# Side-chain replacements in an antibody designed against NLRC4

The target was isoform 4 of NLR family CARD domain-containing protein 4 (NLRC4), possibly a single domain of it.

Target sequence: MNFIKDNSRALIQRMGMTVIKQITDDLFVWNVLNREEVNIICCEKVEQDAARGIIHMILKKGSESCNLFLKSLKEWNYPLFQDLNGQSLLTA

Starting antibody Fv, numbered sequentially along each chain: VH: EVQLLESGGGVVQPGGSLRLSCAASGFTDDNKLMNWVRQAPGRGLEWVSAITIVHGHTYYADSVKGRFTISRDNSKNTLYLQMNSLRAEDTAVYYCAKDEVEELGGGYDIHFAYWGQGTLVTVSS VL: DIVMTQSPLSLPVTPGEPASISCRSSQSYDMFLAGDQLDWYLQKPGQSPQLLIYLTSNRYSGVPDRFSGSGSGTDFTLKISRVEAEDVGVYYCMQMDYFRATFGQGTRLEIK

In silico complex, binder last:
Amino acid sequence: MNFIKDNSRALIQRMGMTVIKQITDDLFVWNVLNREEVNIICCEKVEQDAARGIIHMILKKGSESCNLFLKSLKEWNYPLFQDLNGQSLLTA
Amino acid sequence: EVQLLESGGGVVQPGGSLRLSCAASGFTDDNKLMNWVRQAPGRGLEWVSAITIVHGHTYYADSVKGRFTISRDNSKNTLYLQMNSLRAEDTAVYYCAKDEVEELGGGYDIHFAYWGQGTLVTVSS
Amino acid sequence: DIVMTQSPLSLPVTPGEPASISCRSSQSYDMFLAGDQLDWYLQKPGQSPQLLIYLTSNRYSGVPDRFSGSGSGTDFTLKISRVEAEDVGVYYCMQMDYFRATFGQGTRLEIK
């Protein structure tokens, strides 16, 4: 949870639409997002708005949902995950 | 009632190709992940491939990666498995399988609640 | 990659007596997931597999209460308190890692 909160600006700017779609599918399969939430994210045309939406949703859902988001981020954008995780280790 | 019906199995020579279909019927508005699982004669179950429903992201077992392609026809609620470069070890009954429509309590993983009857693929020289 | 190892592979049982099947996973924990999750499937002769137990200990709809699951970490157990003739078949444990399912080798339960 804190990792996502602390890195929210970087996530919004750097995830990218392709990765957002990949993460959305994973979170839907894992029952983190429901159909309405998926539809909201999928209707966003600007990738930063879609990223902001997904981050807002998972932060409200608690630590397990946040952990699954990070698992999906690691799978689909490992360079971003690694860069932010390295920064978190330095500032923890 | 959710029903899954596989078809397209048959006998092919090594190196050949075959396309399997799985017709899904019943209420599938909430389906999330569709799967192929196979069982060689007298052997155990082996997961083969999965596809997500919203954006169609695909996942493969290492034993079939590069040779098999999973796909779905959105208009017909039908799952496909295109099998190329078939080998003797691909001989199996192929099942399509999916999770429960409603979330099973407590877990985040997929639980194969629905299975088809299977279709036999035989690869023989 | 997960490796699932079942024991025993063949289990002859007298009707009315208990049975126990073990499953061991090569992996115990994912840093992103809370707890271990394991399913049990039964394949009766000539039939497709059916979900029996999900999330280690929960019986799927219609499964008799003589079936119970337990375990944690890498070690899981399926128990049948009193085996009946209809319980004949092959039992598979299954664990998933990022949508990739891995099944155990199967345990063939037969009536003596």

All structures and binding outcomes here were computed, and none was tested by experiment.

## 1. Heavy-chain Val101Ala

With heavy-chain Val101Ala, affinity for the target was predicted to increase. Neither side chain held a steady target contact from this CDR-H3 position. Elsewhere, light-chain Leu33 reached target Glu64, while light-chain Phe32 left target Leu70 and Lys74 and light-chain Tyr98 lost its hydrogen bond to target Ser72. These shifts did not readily explain the gain. The variant became the incumbent, the design on which further replacements were made.

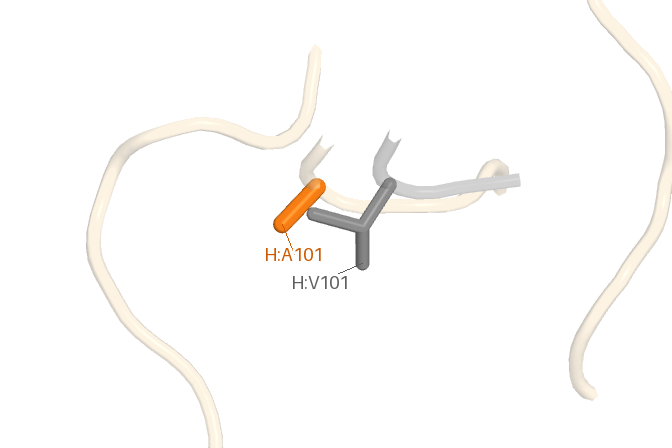
Heavy-chain Val101Ala is shown with the old side chain gray and the new one orange; target residues, blue in close-ups, are too distant to appear here. Each close-up shows one of several predicted models, with close polar atoms joined by dashes; the text goes by what most predictions agree on, which may be fewer bonds.

## 2. Heavy-chain Asn31Asp and Gly56Phe

In predicted binding, heavy-chain Asn31Asp and Gly56Phe together made the antibody superior to the incumbent. Before and after, position 31 in CDR-H1 only grazed target Phe28, and position 56 in CDR-H2 only grazed target Asp25. Light-chain Tyr98 regained its bond to target Ser72, but the contacts gave no clear cause, and neither replacement could be credited alone. Both were carried forward.

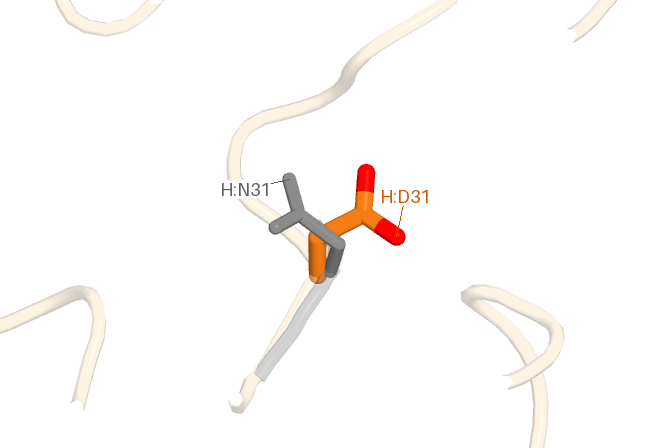
Heavy-chain Asn31Asp is shown, with no target residue near enough to draw.

## 3. Light-chain Tyr98Trp

The light-chain Tyr98Trp variant was modelled as a weaker binder than the incumbent. In CDR-L3, tyrosine had hydrogen-bonded to target Asp26, Ser72 and Trp76 while resting against Trp30, Lys71 and Glu75. Tryptophan preserved the packing but made none of those bonds, suggesting that the site rewarded the hydroxyl as well as the ring. Tyrosine stayed.

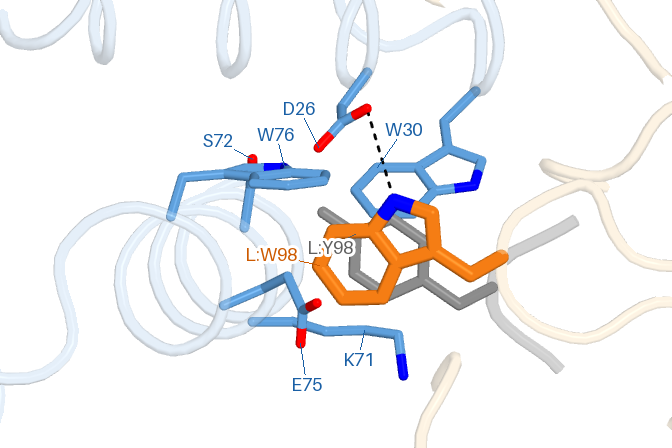
Light-chain Tyr98Trp is shown among target Asp26, Trp30, Lys71, Ser72, Glu75 and Trp76.

## 4. Heavy-chain His55Gly and light-chain Phe32Leu

Pairing heavy-chain His55Gly with light-chain Phe32Leu was strongly unfavorable for predicted binding. The CDR-H2 histidine had lain against target Lys21 and Asp25, bonding to Asp25 through both side chain and backbone. Glycine kept only the backbone bond. In CDR-L1, leucine retained phenylalanine's contact with target Asn67 but lost Lys71. This variant alone could not apportion the damage, and it was discarded.

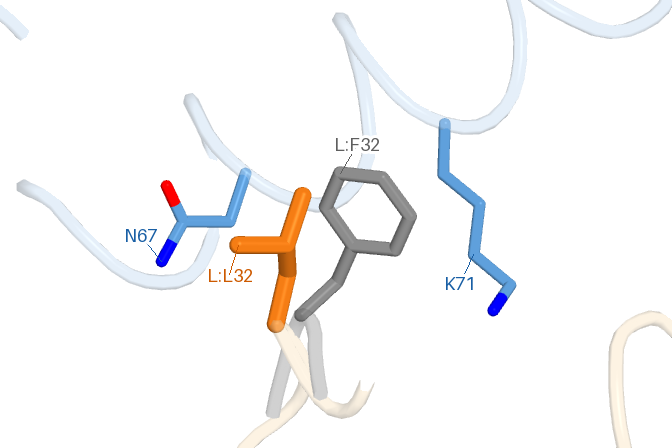
Light-chain Phe32Leu is shown beside target Asn67 and Lys71.

## 5. Heavy-chain Glu103Gln

After heavy-chain Glu103Gln, affinity was expected to stay put. Both the acid and its neutral amide counterpart rested against target Asn31, so the charge at this CDR-H3 position appeared dispensable. The incumbent was retained.

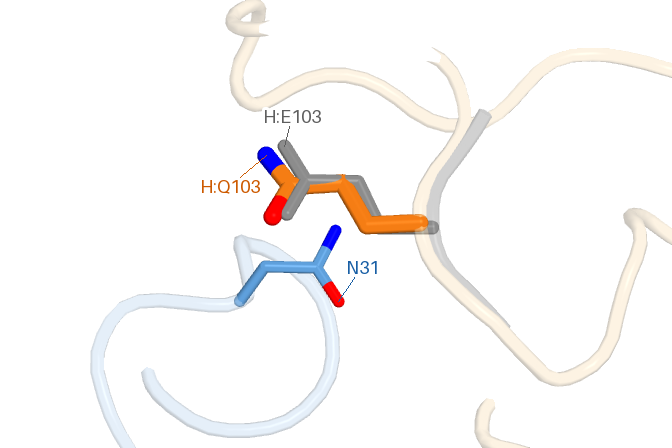
Heavy-chain Glu103Gln is shown next to target Asn31.

## 6. Heavy-chain Tyr108Gly

Heavy-chain Tyr108Gly left the antibody about on par with the incumbent in computed binding. This CDR-H3 tyrosine had covered target Trp30, Val32, Glu64 and Leu68 and hydrogen-bonded to Glu64, whereas glycine hardly reached the target. CDR-L1 contacts rearranged, with light-chain Met31 meeting target Leu68 and Lys71 and light-chain Phe32 moving to target Trp30. That may have compensated for the missing ring: a residue with extensive contacts is not always essential. The replacement was not adopted.

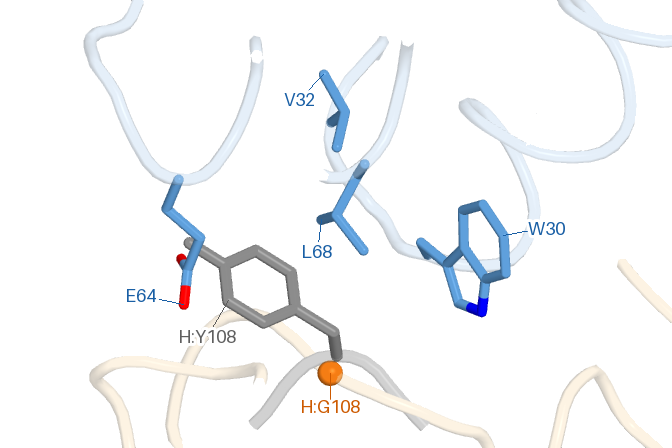
Heavy-chain Tyr108Gly is shown with target Trp30, Val32, Glu64 and Leu68.

## 7. Heavy-chain Asp29Ala and Tyr59Asp

The variant with heavy-chain Asp29Ala and Tyr59Asp was predicted to bind far more weakly than the incumbent. Position 29 in CDR-H1 remained at the fringe, near target Arg35. In CDR-H2, Tyr59 had hydrogen-bonded to target Asp26 and leaned on Trp76, and aspartate did neither. The salt bridge from light-chain Asp97 to target Lys71 also disappeared. A short acid plausibly suited the neighborhood of target Asp26 poorly, though its effect was not isolated. Neither replacement was kept.

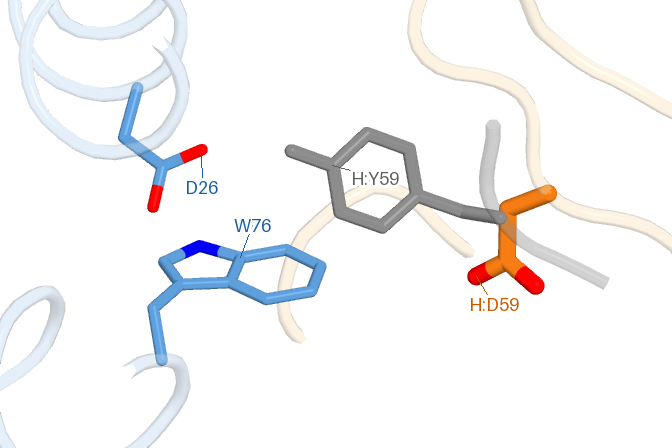
Heavy-chain Tyr59Asp is shown with target Asp26 and Trp76.

## 8. Heavy-chain His55Gly

On its own, heavy-chain His55Gly was highly unfavorable for modelled binding. Glycine again kept the backbone bond to target Asp25 while giving up the side-chain bond and the packing against Lys21 and Asp25. Neighboring heavy-chain Val54 also lost target Val38. Removing the imidazole was therefore enough for a large loss without light-chain Phe32Leu, whose own effect remained unknown. Histidine stayed.

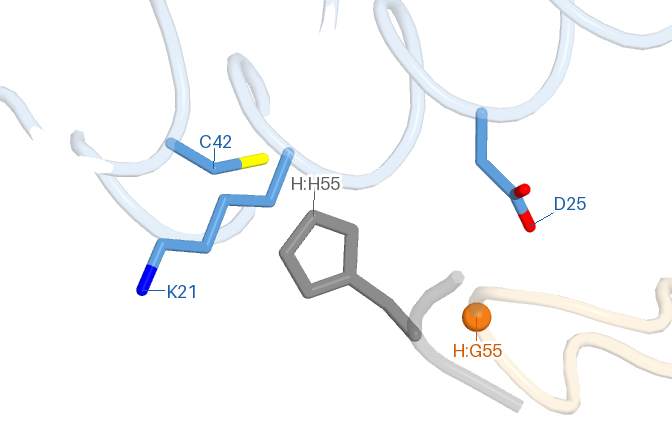
Heavy-chain His55Gly is shown near target Lys21, Asp25 and Cys42.

## 9. Light-chain Tyr98Arg

With light-chain Tyr98Arg, predicted affinity fell sharply. Arginine formed a salt bridge with target Glu75 but surrendered all of tyrosine's hydrogen bonds and packing. Tryptophan had kept the packing and suffered less, which suggested that aromatic fit and polar bonding both mattered and that a charge pair could not replace them. The variant was dropped.

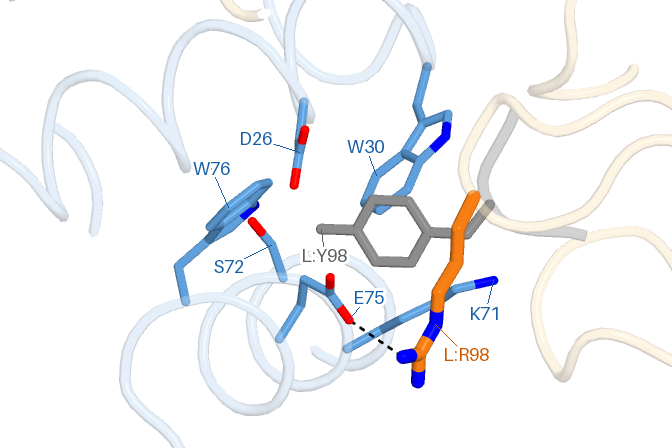
Light-chain Tyr98Arg is shown among target Asp26, Trp30, Lys71, Ser72, Glu75 and Trp76.

## 10. Light-chain Phe99Asn

In expected binding, light-chain Phe99Asn made the antibody inferior to the incumbent. The CDR-L3 phenylalanine had pressed against target Asp26, Val29 and Trp30. Asparagine traded this for hydrogen bonds to Asp26 and Trp30, and light-chain Asp97 lost its salt bridge to target Lys71. Polar groups must shed water to bond at an interface, so the new bonds probably did not repay the lost nonpolar contact. Phenylalanine was retained.

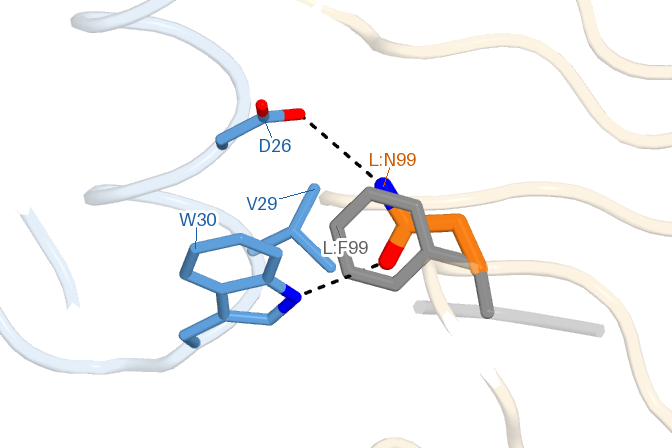
Light-chain Phe99Asn is shown against target Asp26, Val29 and Trp30.

## 11. Heavy-chain Tyr59Leu

The heavy-chain Tyr59Leu variant was computed to be a weaker binder than the incumbent. Like aspartate before it, leucine lost both the hydrogen bond to target Asp26 and the contact with Trp76. Hydrophobicity alone seemed insufficient where tyrosine offered reach, a flat ring and a hydroxyl. The incumbent stood.

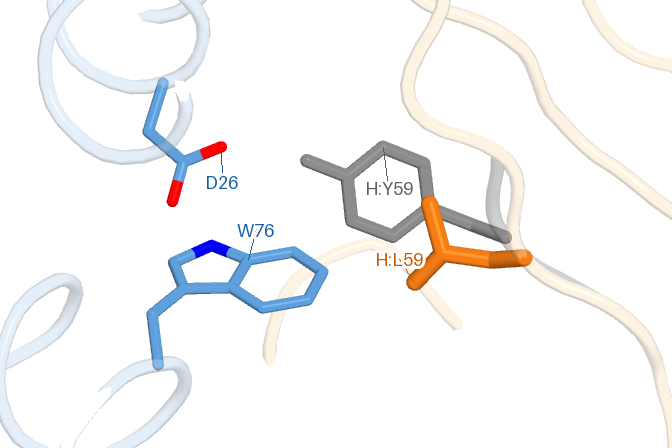
Heavy-chain Tyr59Leu is shown beside target Asp26 and Trp76.

## 12. Heavy-chain Tyr108Phe

Heavy-chain Tyr108Phe had essentially no effect on predicted binding. Phenylalanine kept the packing against target Trp30, Val32, Glu64 and Leu68, losing only the hydrogen bond to Glu64. In keeping with the glycine variant, that bond appeared to contribute little. The replacement was not carried forward.

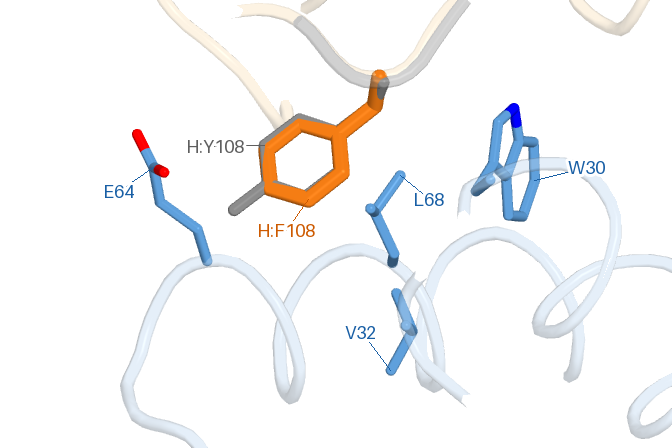
Heavy-chain Tyr108Phe is shown with target Trp30, Val32, Glu64 and Leu68.

## 13. Heavy-chain Lys32Met

After heavy-chain Lys32Met, affinity was expected to decrease greatly. The CDR-H1 lysine had stretched across target Phe28, Val29 and Asn31 and hydrogen-bonded to Asn31. With methionine, the antibody could not be placed reliably on the target, so no new contacts could be read. Methionine has similar length but lacks the charged amine, which tentatively marked that group as important. Lysine stayed.

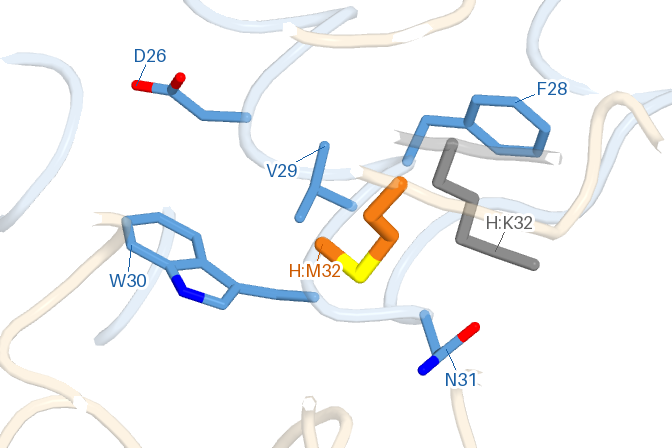
Heavy-chain Lys32Met is overlaid on the earlier design's pose, with target Asp26, Phe28, Val29, Trp30 and Asn31.

## 14. Heavy-chain Asp109Met

In modelled binding, heavy-chain Asp109Met left the antibody roughly level with the incumbent. Aspartate had only brushed target Trp30 from CDR-H3, and methionine found no lasting contact. The added hydrophobic surface apparently had nothing to engage, and it was not adopted.

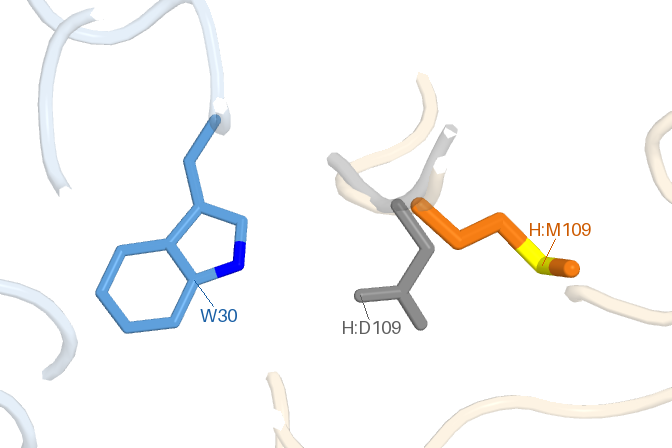
Heavy-chain Asp109Met is shown near target Trp30.

## 15. Heavy-chain His57Ser

The heavy-chain His57Ser variant was predicted to be a stronger binder than the incumbent. Histidine had touched target Lys21 and Gln22 and hydrogen-bonded to Asp25. Serine gave up Lys21 and Gln22 but nestled against Asp25, bonding through both side chain and backbone. Heavy-chain His55 also gained a bond to the backbone of target Lys21, although light-chain Tyr98 lost its bond to target Ser72. The smaller residue may have let CDR-H2 sit more snugly on the target helix. This variant became the incumbent.

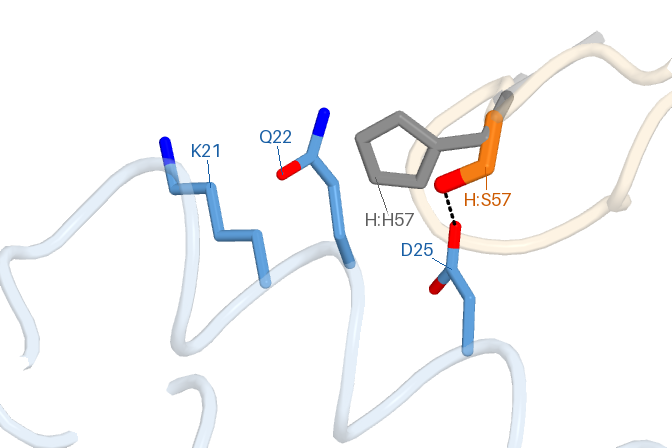
Heavy-chain His57Ser is shown with target Lys21, Gln22 and Asp25.

## 16. Heavy-chain Ile53Pro

Heavy-chain Ile53Pro was unfavorable for computed binding. Isoleucine had made no steady target contact from CDR-H2, whereas proline met target Phe28 and Val29. However, heavy-chain Lys32 lost those same partners, and heavy-chain Ser57 lost its backbone bond to target Asp25. Proline's rigid ring may have gained its contacts by disturbing more valuable ones. Isoleucine was kept.

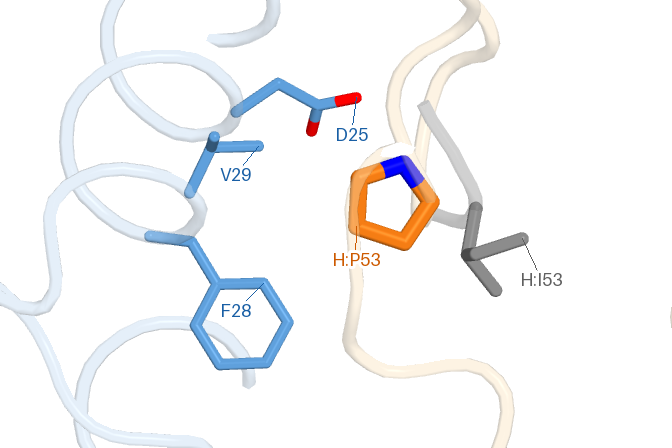
Heavy-chain Ile53Pro is shown beside target Asp25, Phe28 and Val29.

## 17. Heavy-chain Asp29Asn and Thr58Asn

With heavy-chain Asp29Asn and Thr58Asn, predicted affinity decreased. Position 29 gained a backbone hydrogen bond to target Arg35, and position 58 still only skimmed target Trp76. Meanwhile, heavy-chain Ser57 lost its packing and backbone bond with target Asp25. That loosening may have outweighed the new bond, but it could not be assigned to either replacement. Both were dropped.

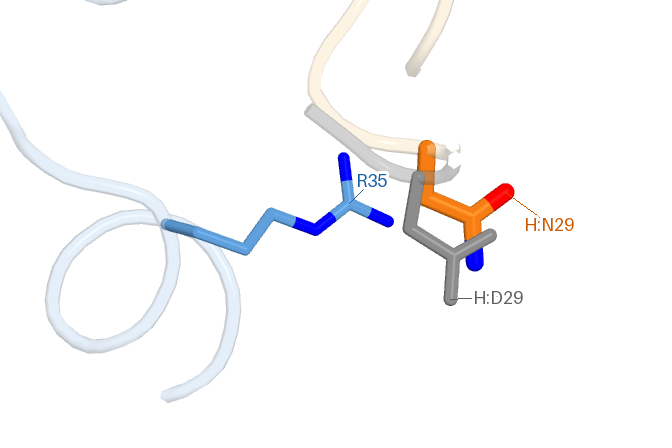
Heavy-chain Asp29Asn is shown next to target Arg35.

## 18. Heavy-chain Ile110Leu and light-chain Phe99Leu

Heavy-chain Ile110Leu with light-chain Phe99Leu made the antibody inferior to the incumbent in predicted binding. The CDR-H3 leucine settled against target Val29, which isoleucine had scarcely reached. The CDR-L3 leucine kept target Val29 and Trp30 but lost Asp26, and the salt bridge from light-chain Asp97 to target Lys71 broke. The parallel with light-chain Phe99Asn hinted that the missing ring was responsible, though the pair left this unproven. The incumbent was retained.

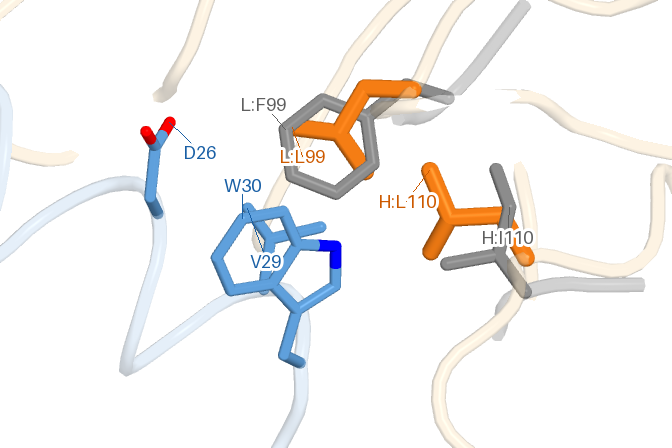
Light-chain Phe99Leu and heavy-chain Ile110Leu are shown with target Asp26, Val29 and Trp30.

## The final design

The best design carried heavy-chain Asn31Asp, Gly56Phe, His57Ser and Val101Ala. It was predicted to bind far better than the starting antibody, and its interface was modelled with confidence.

Final sequence: VH: EVQLLESGGGVVQPGGSLRLSCAASGFTDDDKLMNWVRQAPGRGLEWVSAITIVHFSTYYADSVKGRFTISRDNSKNTLYLQMNSLRAEDTAVYYCAKDEAEELGGGYDIHFAYWGQGTLVTVSS VL: DIVMTQSPLSLPVTPGEPASISCRSSQSYDMFLAGDQLDWYLQKPGQSPQLLIYLTSNRYSGVPDRFSGSGSGTDFTLKISRVEAEDVGVYYCMQMDYFRATFGQGTRLEIK

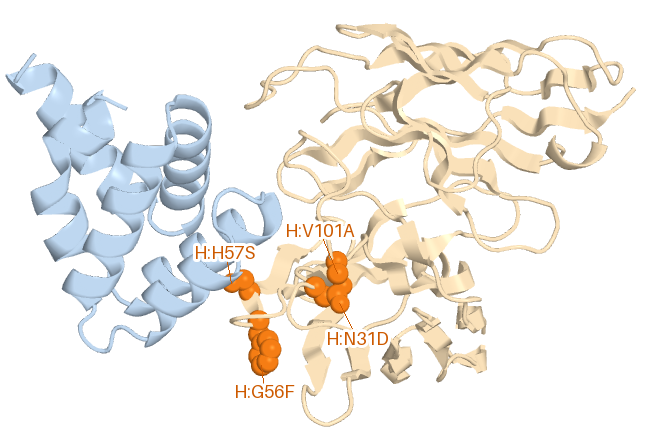
The whole final complex is shown with the target pale blue, the antibody pale orange and the side chains that differ from the start as orange spheres.

## What this target wanted from a binder

The predictions favored hydrogen-bond donors fitted closely around target Asp25 and Asp26. Heavy-chain Thr52, His55 and a small Ser57 engaged the first, while heavy-chain Tyr59 and light-chain Tyr98 linked the second to target Trp76. Alongside these, they favored an aromatic ring at light-chain position 99 against target Val29 and Trp30, and lysine at heavy-chain position 32, lying over target Phe28 and Val29 and bonding to Asn31.

Heavy-chain positions 103, 108 and 109 tolerated the replacements tried without improving. Some gains came from positions with little target contact, namely heavy-chain Ala101 and the Asp31 and Phe56 pair, for reasons that remained unclear.

The predictions argued against removing the side chain of heavy-chain His55 or the amine of heavy-chain Lys32, and against replacing the aromatic residues around target Asp26. They also disfavored variants that loosened the hold of CDR-H2 on target Asp25, even when a new contact appeared elsewhere.